The target was a ricin B lectin domain-containing protein from Nonomuraea.

Target sequence: MLERVLTMTVATAATLALAAAPARAGDGPWEKARYDAREGSVLVDADRKRITVCDKLRDGTAVRAEYTTTRDQAWTAQAPQGGCRTRRTWLTRITGFRLCTGHLNLGRIAWDGCRHRVKTPDSGRARHHRPFGGSPGE

Starting nanobody, numbered sequentially along the chain: QVQLQESGGGLVQPGGSLRLSCAASGFTVRNYMMSWVRQAPGEGREWVSSILWDGGYTYYADSVKGRFTIARDNVKNTLYLLMDSLKSDDTAVYYCARHRGEEEFSSWGQGTQVTVSS

This is the structural model for those sequences.
């Protein structure tokens, strides 16, 4: 089970690396939605069930994704300094996101602003959802 | 700043009913996905029910479906769990939780004990 999930995730990531799509989903079949800036990046998988935000700098720049899902839910995910953070959905699908940046000031983050929202409509590829009763993140 | 206070637990006989309350402060319950989670002695935490902020969509674990009802009162800023047809297997500490992501919680209450025994 985990082996099948990991294999599919790796293949999907490799396929997205070949896509030259803009920061908007749905321009071609099976595309991930990506936004890249100097400070960080956000990636939403083709099935709209996973968002990854990365901080590209180790200079005290802070990076988070603000994202929305179906049924009008809204969330944030903050990347660790120089690293990445992934969030998953199981009841909903991600409908859009924006990259936000800030800086460390006296041990706290002062958020400077956000880039434009990237819409992530369903790419037309229906995905298996996990049945209820499974542990989150399986 | 964010606080969740559960109440309404107690001892009840099988087949009985209880209403749990979760009073929230520091945020507006209507604006967040909220859940009830329970923990029986010696076991891990088990998800019971969730309510989404917009549209009021509700979800239940199979073990409680048809017996439990999650609800909220936006005037009192309070989440409820209405429990009917209680069984001994429902014995647990019940926690109210606010989500930070669908699979992640940001805040928990201290819990309220529910004991179902004859």
């Amino acid at each position: 089970m985990l082996e099948r999930v990991l294999t599919m995730t790796v293949a999907t990531a490799a396929t997205l690396a070949l896509a030259a799509a803009p920061a908007r989903a749905g321009d071609g079949p099976w595309e991930k939605a990506r936004y890249d800036a100097r400070e960080g990046s956000v990636l939403v998988d083709a099935d709209r069930k996973r968002i990854t935000v990365c901080d590209k700098l180790r200079d005290g720049t802070a990076v988070r994704a603000e994202y929305t899902t179906t049924r009008d839910q809204a969330w944030t995910a903050q990347a660790p300094q120089g690293g990445c953070r992934t969030r998953r959905t199981w009841l909903t699908r991600i409908t859009g996101f924006r990259l936000c940046t800030g800086h460390l000031n006296l041990g706290r983050i002062a958020w400077d602003g956000c880039r434009h929202r990237v819409k992530t409509p369903d790419s037309g590829r229906a995905r298996h959802h996990r049945p209820f009763g499974g542990s989150p993140g399986e | 700043q964010v606080q969740l206070q559960e109440s309404g637990g107690g001892l009840v006989q099988p087949g009985g009913s209880l209403r749990l309350s979760c009073a929230a402060s520091g945020f507006t319950v209507r604006n967040y996905m909220m859940s009830w989670v329970r923990q029986a002695p010696g076991e891990g935490r088990e998800w019971v029910s969730s309510i989404l902020w917009d549209g009021g969509y509700t979800y239940y674990a199979d073990s409680v479906k048809g017996r439990f009802t999650i609800a909220r009162d936006n005037v009192k800023n309070t989440l409820y769990l209405l429990m009917d047809s209680l069984k001994s297997d429902d014995t647990a500490v019940y926690y109210c939780a606010r989500h930070r992501g669908e699979e992640e919680f940001s805040s928990w209450g201290q819990g309220t004990q529910v004991t179902v025994s004859s």

All structures and outcomes described here were predicted by computation, and none was measured.

Design 1 combined Y57→H in the binder's CDR2 with E102→S in CDR3. The variant was expected to bind less tightly than the starting nanobody, which remained the working design. Y57 had rested against target R71, while E102 had lain along the target's T89–T92 loop, hydrogen-bonding to the backbone of W90, L91 and T92 and to the T92 side chain. Serine was probably too short to span these partners, but the variant could not be placed reliably, and the two effects were not separable.

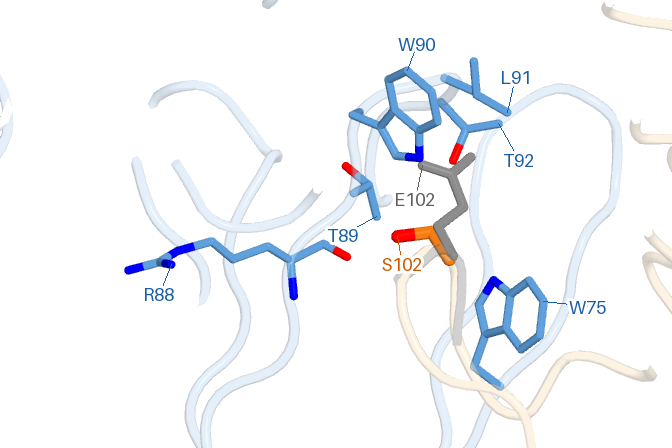
E102→S overlaid on the earlier pose near target W75 and R88–T92, with the old side chain gray, the new one orange and target residues blue. Here and below, any dashes link polar atoms that lie close in one sampled model; the description keeps to bonds found in a majority of the models.

Design 2 carried D54→G in CDR2 with R100→L and E102→D in CDR3. With these, the modelled association seemed to deteriorate. The first two removed like-charge pairings, binder D54 beside target D72 and binder R100 beside target R87, which would ordinarily help. Shortening E102 may have cost more by drawing its carboxylate away from the target backbone, though there was no dependable pose to confirm this.

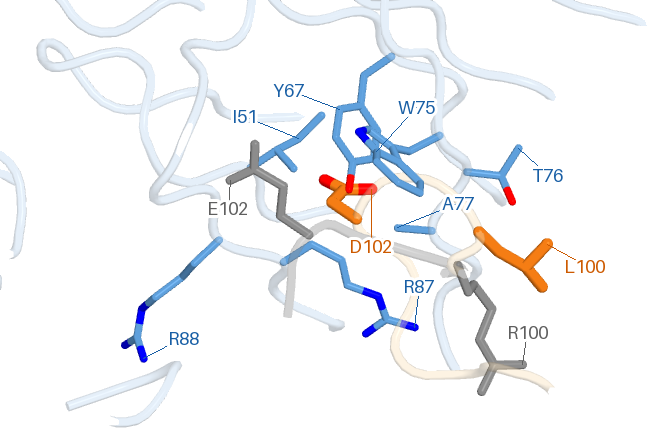
E102→D and R100→L overlaid on the earlier pose, with target W75, T76, R87 and R88.

Design 3 made the single substitution Y57→K. The prediction was that the binder might well bind less avidly. An aromatic ring lying against target R71 had given way to a positive side chain, and no convincing complex emerged. Loss of the ring contact was a plausible cause, perhaps compounded by repulsion from the arginine.

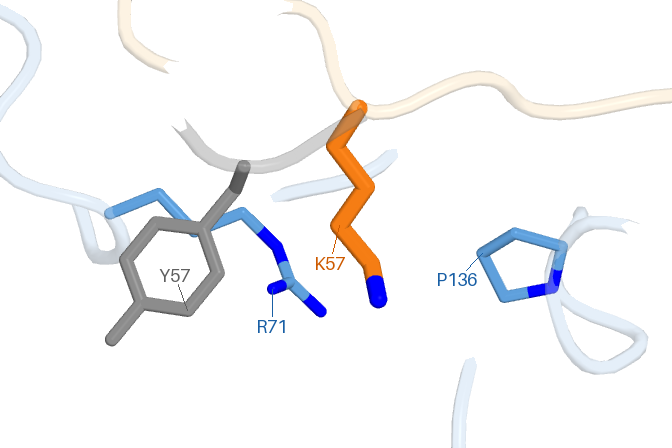
Y57→K with target R71 and P136.

Design 4 introduced L52→W into CDR2, which compromised the predicted affinity. The leucine had fitted against target R71 and Q73. The much larger indole may not have suited that space, although the variant's placement was too uncertain to show a clash.

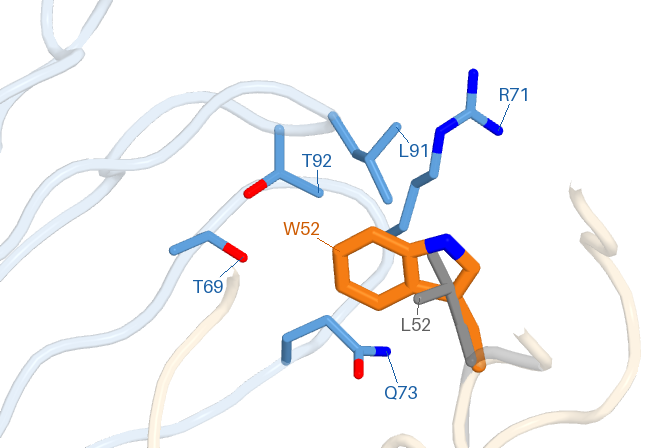
L52→W overlaid on the earlier pose, with target R71, Q73, L91 and T92.

Design 5, the E102→L variant, was expected to bind less tightly than the working design. Leucine offered a hydrocarbon surface but could not reproduce the glutamate's side-chain hydrogen bonds to target W90, L91 and T92. No reliable pose was found, yet the result suggested that this loop needed a polar partner as well as something to lean on.

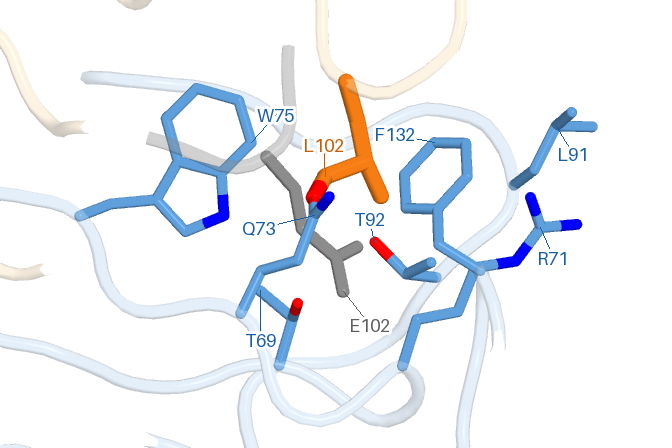
E102→L with target R71, Q73, W75, L91 and T92.

Design 6 paired L52→N with E103→F in CDR3. With both, the computed association seemed to weaken. Asparagine put a polar amide where leucine had met target R71 and Q73, and phenylalanine replaced a glutamate lying against target R88 and W90. The new contacts could not be established, and neither substitution could be blamed alone.

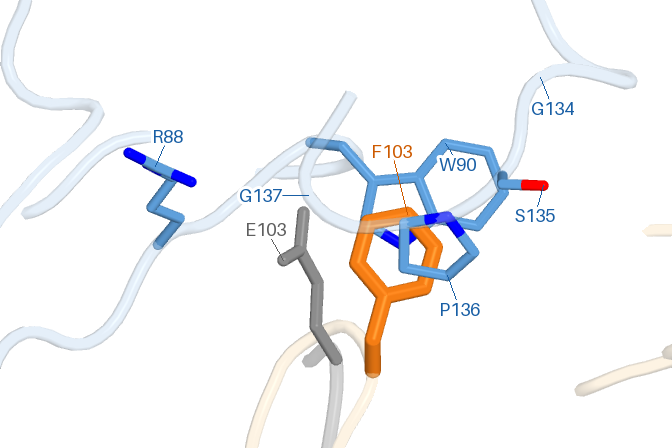
E103→F overlaid on the earlier pose, with target R88, W90 and G134–G137.

Design 7 combined W53→A in CDR2 with R100→Q. By prediction, this binder might well bind far more avidly. W53 had pressed against target Q73 and hydrogen-bonded to it. In the new, different pose, A53 bonded to Q73 through its backbone. Q100 only brushed target W75, T76 and R87, but it no longer set a positive charge beside R87. Less repulsion and less bulk may both have allowed a better fit. This became the working design.

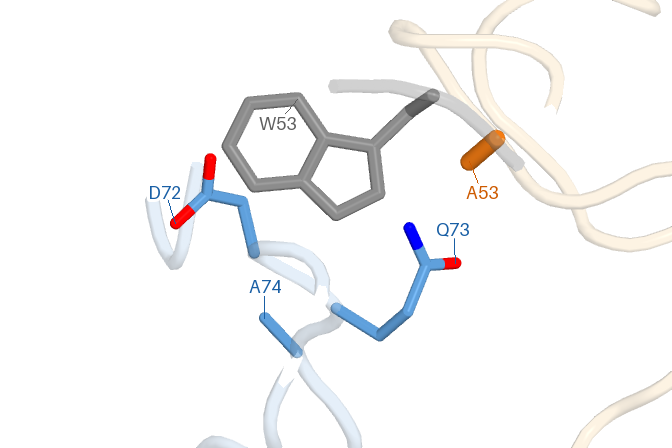
W53→A with target D72, Q73 and A74.

Design 8 added E103→A, which improved the predicted affinity. The glutamate had lain against target R88 and W90 and, in the working pose, hydrogen-bonded to target H129. Alanine only grazed R88, W90 and P136. The binder shifted, its E102 backbone gaining a hydrogen bond to target W90 while its framework W47 lost contact with target F132. The benefit may have come from this resettling, since alanine itself touched so little. The substitution was carried forward.

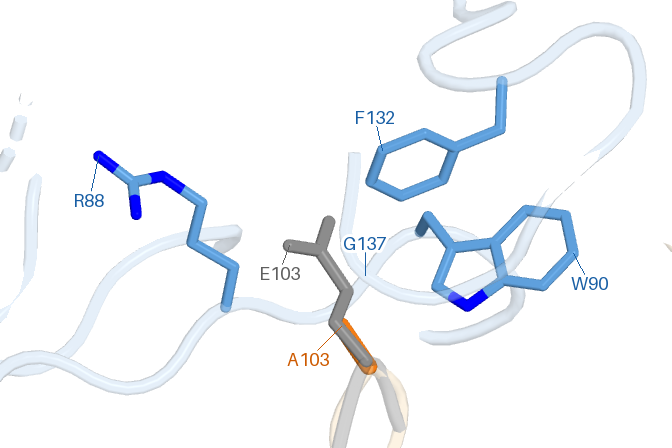
E103→A with target R88, W90 and F132, the previous binder overlaid on the new pose.

Design 9, the L52→H variant, was expected to bind far less tightly than the working design. Histidine met the same target residues, R71 and Q73, in a shifted pose, so the contacts did not explain the size of the loss. Leucine's shape and nonpolar surface may simply have fitted better.

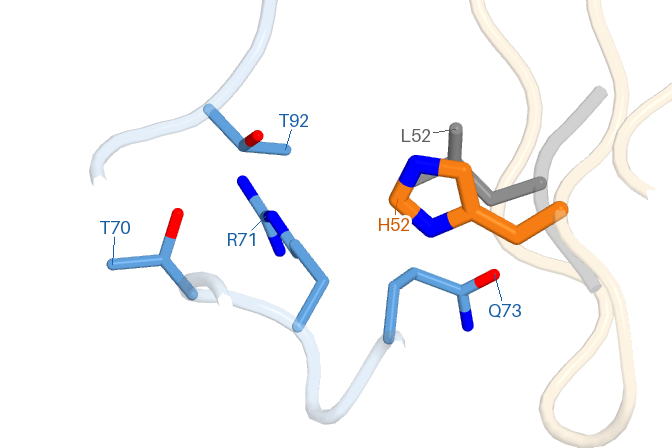
L52→H with target T70, R71, Q73 and T92.

Design 10 carried A53→P and A103→P. With the two prolines, the modelled association seemed to deteriorate sharply. A53 had used its backbone to bond to target Q73, and A103 had lightly touched target R88, W90 and P136. Proline restricts the backbone and lacks an amide hydrogen, so either binder loop could have been disturbed, but no trustworthy pose showed which.

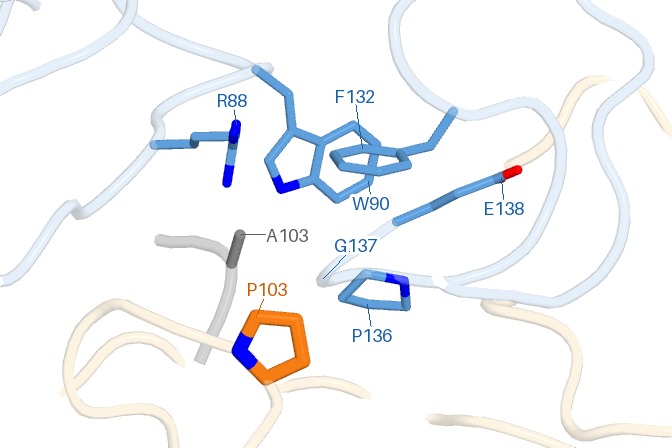
A103→P overlaid on the earlier pose, with target R88, W90, F132 and P136.

Design 11 made the substitution Y59→L in CDR2. The computation suggested that the binder might well bind far less avidly. Both tyrosine and leucine rested against target L91, although the pose moved. Keeping a hydrophobic contact was apparently not enough, and the contacts gave no clear reason for the drop.

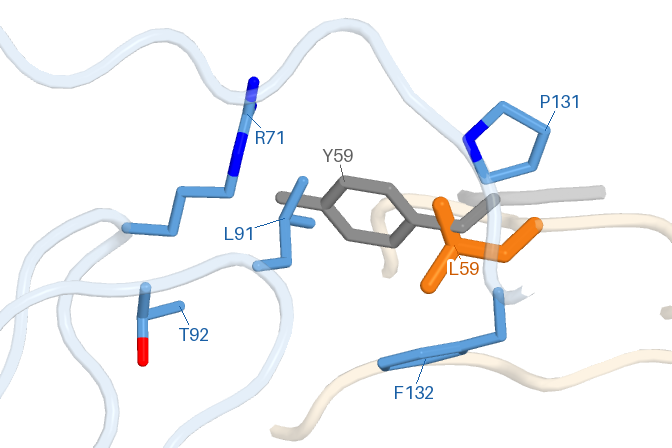
Y59→L with target R71, L91, T92 and F132.

Design 12 introduced Y59→M together with E104→W in CDR3, and the predicted affinity was severely compromised. Y59 had contacted target L91, and E104 had lain against target R87. Exchanging an acid beside that arginine for a bulky indole may have hurt, as may the change at 59. The variant had no well-defined position on the target.

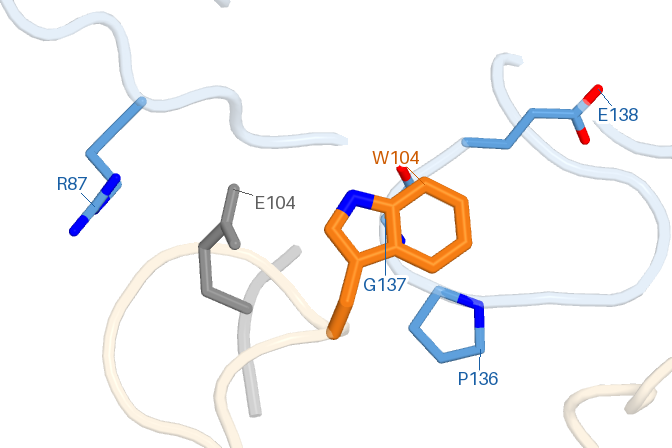
E104→W overlaid on the earlier pose, with target R87 and P136–E138.

Design 13 combined Y59→W with H99→L and A103→L in CDR3. The variant was expected to bind far less tightly than the working design. It lost the histidine ring that had leaned on target W75 and enlarged the side chains facing target L91 and W90. Any of these could have spoiled the fit, and no credible complex was available to distinguish them.

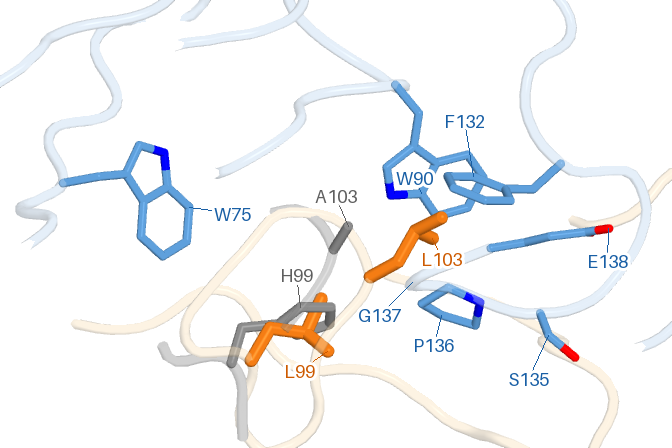
A103→L and H99→L overlaid on the earlier pose, with target W75, W90, F132 and P136.

Design 14 carried Y59→V, Q100→E and A103→Y. With these, the modelled association seemed to improve. V59 reached target W90 as well as L91. E100 formed a salt bridge with target R87, which glutamine had only brushed, and Y103 lay along target R88, T89 and W90, where alanine had made little contact. As the pose shifted, binder L52 gained contact with target L91. Binder E102 reached target W75 but lost the hydrogen bond from its own backbone to W90 and the one to the T92 backbone. Charge pairing and broader packing plausibly outweighed these losses, though no single substitution could be credited. All three entered the working design.

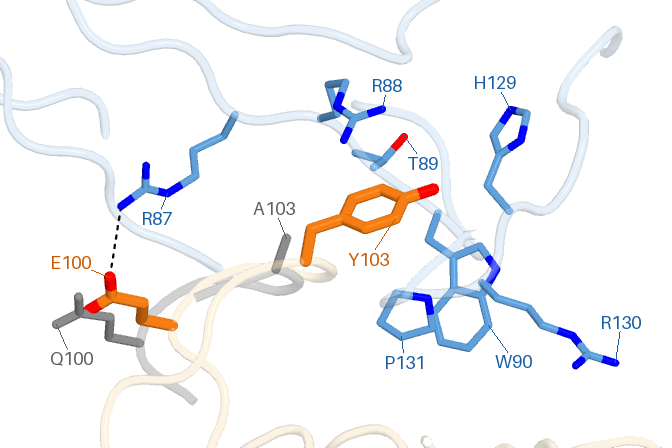
A103→Y and Q100→E with target R87–W90 and H129–P131.

Design 15 combined A53→L with Y103→S and F105→H in CDR3. By prediction, the binder might well bind far less avidly. L53 kept the backbone bond to target Q73 and reached W75, and S103 hydrogen-bonded to the target backbone at R88 and T89. H105 found no lasting partner, whereas F105 had grazed target E138. The shifted pose added hydrogen bonds from binder E102 and E104 to the target backbone, but E102 left target W75, and both E100 and E104 lost their salt bridges to target R87. The added bonds apparently could not replace the charge pairs and aromatic packing.

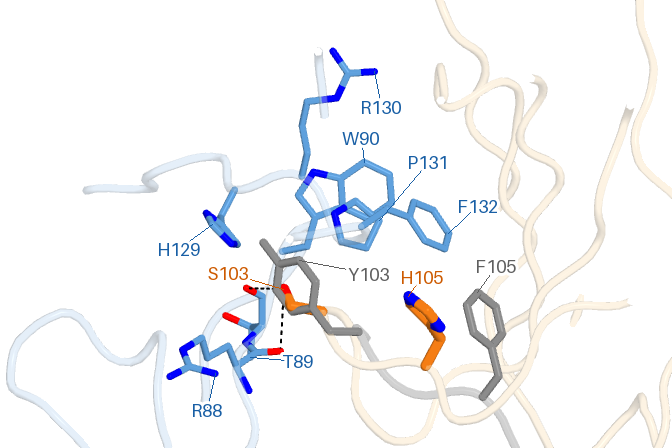
Y103→S and F105→H with target R88–W90 and H129–F132.

Design 16 introduced M33→A in CDR1, L52→F and Y103→T, which greatly compromised the predicted affinity. M33 had nestled against target W75 and W90, whereas alanine scarcely reached W75. F52 kept target R71 and Q73 but traded L91 for T92, and T103 touched target W90 and bonded to the R88 backbone. In the shifted pose, binder E102 regained its bond to the target T92 backbone but lost W75, and binder E104 lost its salt bridge to target R87. Poorer coverage of the two tryptophans was one likely contributor.

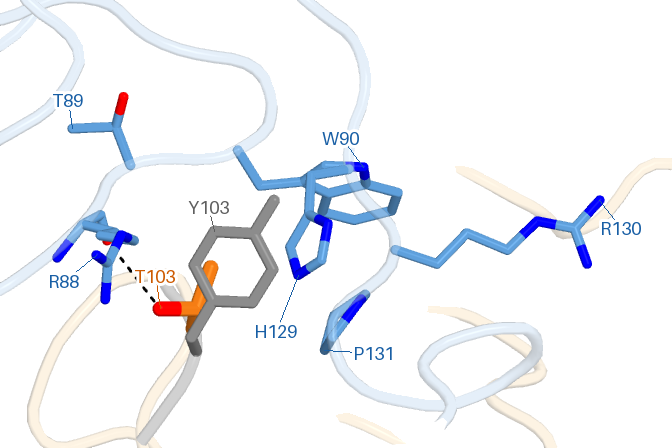
Y103→T with target R88–W90 and H129–P131.

Design 17, with Y57→D and Y103→W, was expected to bind less tightly than the working design. D57 replaced the ring contact on target R71 with a salt bridge, and W103 kept the contacts with target R88, T89 and W90 while adding a hydrogen bond to the T89 backbone. These looked favorable locally, but the pose moved and binder L52 lost target L91. Lost packing may have outweighed the polar gains, though the contacts did not settle this.

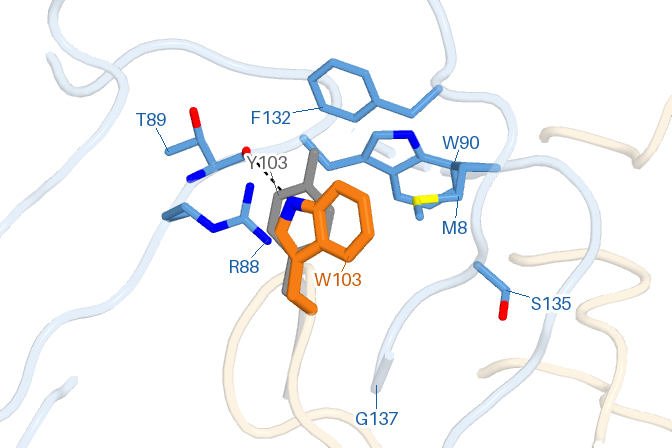
Y103→W with target R88–W90 and F132, the previous binder overlaid on the new pose.

Design 18 made the substitution S50→K in CDR2. With it, the computed association seemed to deteriorate greatly. The small serine had only just reached target W90, and the lysine variant could not be placed with any certainty. There was probably little room for a long, charged side chain beside that tryptophan.

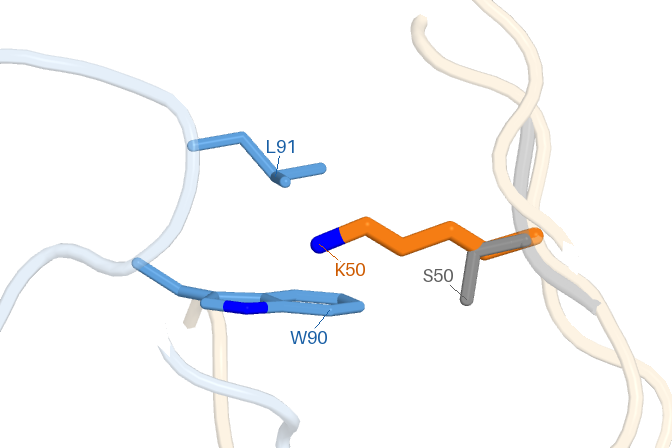
S50→K overlaid on the earlier pose, with target W90 and L91.

The best overall was design 14, which carried W53→A, Y59→V, R100→E and E103→Y relative to the starting nanobody and was predicted to bind far more tightly, with a confidently modelled interface.

Final sequence: QVQLQESGGGLVQPGGSLRLSCAASGFTVRNYMMSWVRQAPGEGREWVSSILADGGYTVYADSVKGRFTIARDNVKNTLYLLMDSLKSDDTAVYYCARHEGEYEFSSWGQGTQVTVSS

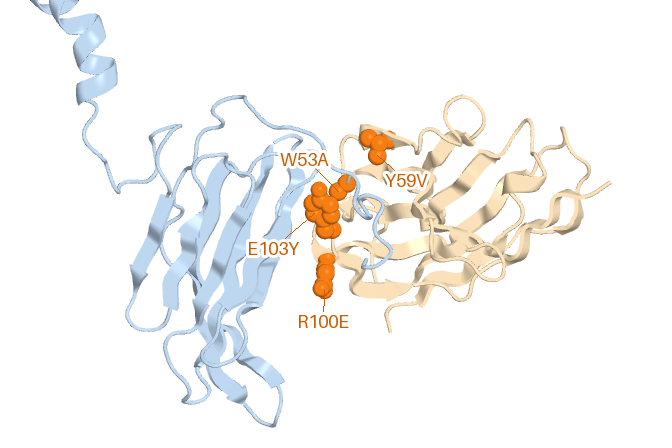
The whole final complex, with the target pale blue, the binder pale orange and the side chains that differ from the start as orange spheres.

The predictions favored a binder that covered target W75 and W90, hydrogen-bonded to the W90–T92 stretch of loop and offered negative charge to R87. In CDR3, this meant glutamate at 102 to reach the loop backbone, acids at 100 and 104 to pair with target R87, and H99 against target W75. Binder position 103 was more adaptable, since alanine improved on glutamate and tyrosine served in the best combination. Binder M33 covered both target tryptophans, and framework W47 met target W90, P131 and F132.

In CDR2, the favored arrangement had a small residue at 50, leucine at 52, alanine at 53 with its backbone bonded to target Q73, and tyrosine at 57 against target R71. Valine at 59 succeeded only alongside other substitutions, and leucine alone fared far worse than tyrosine there. The predictions argued against replacing binder E102 or L52, placing lysine at 50 or 57, pairing prolines at 53 and 103, and probably setting a positive charge beside target R87. They did not favor extra hydrogen bonds or salt bridges gained at the expense of existing packing or the charge pairs with R87.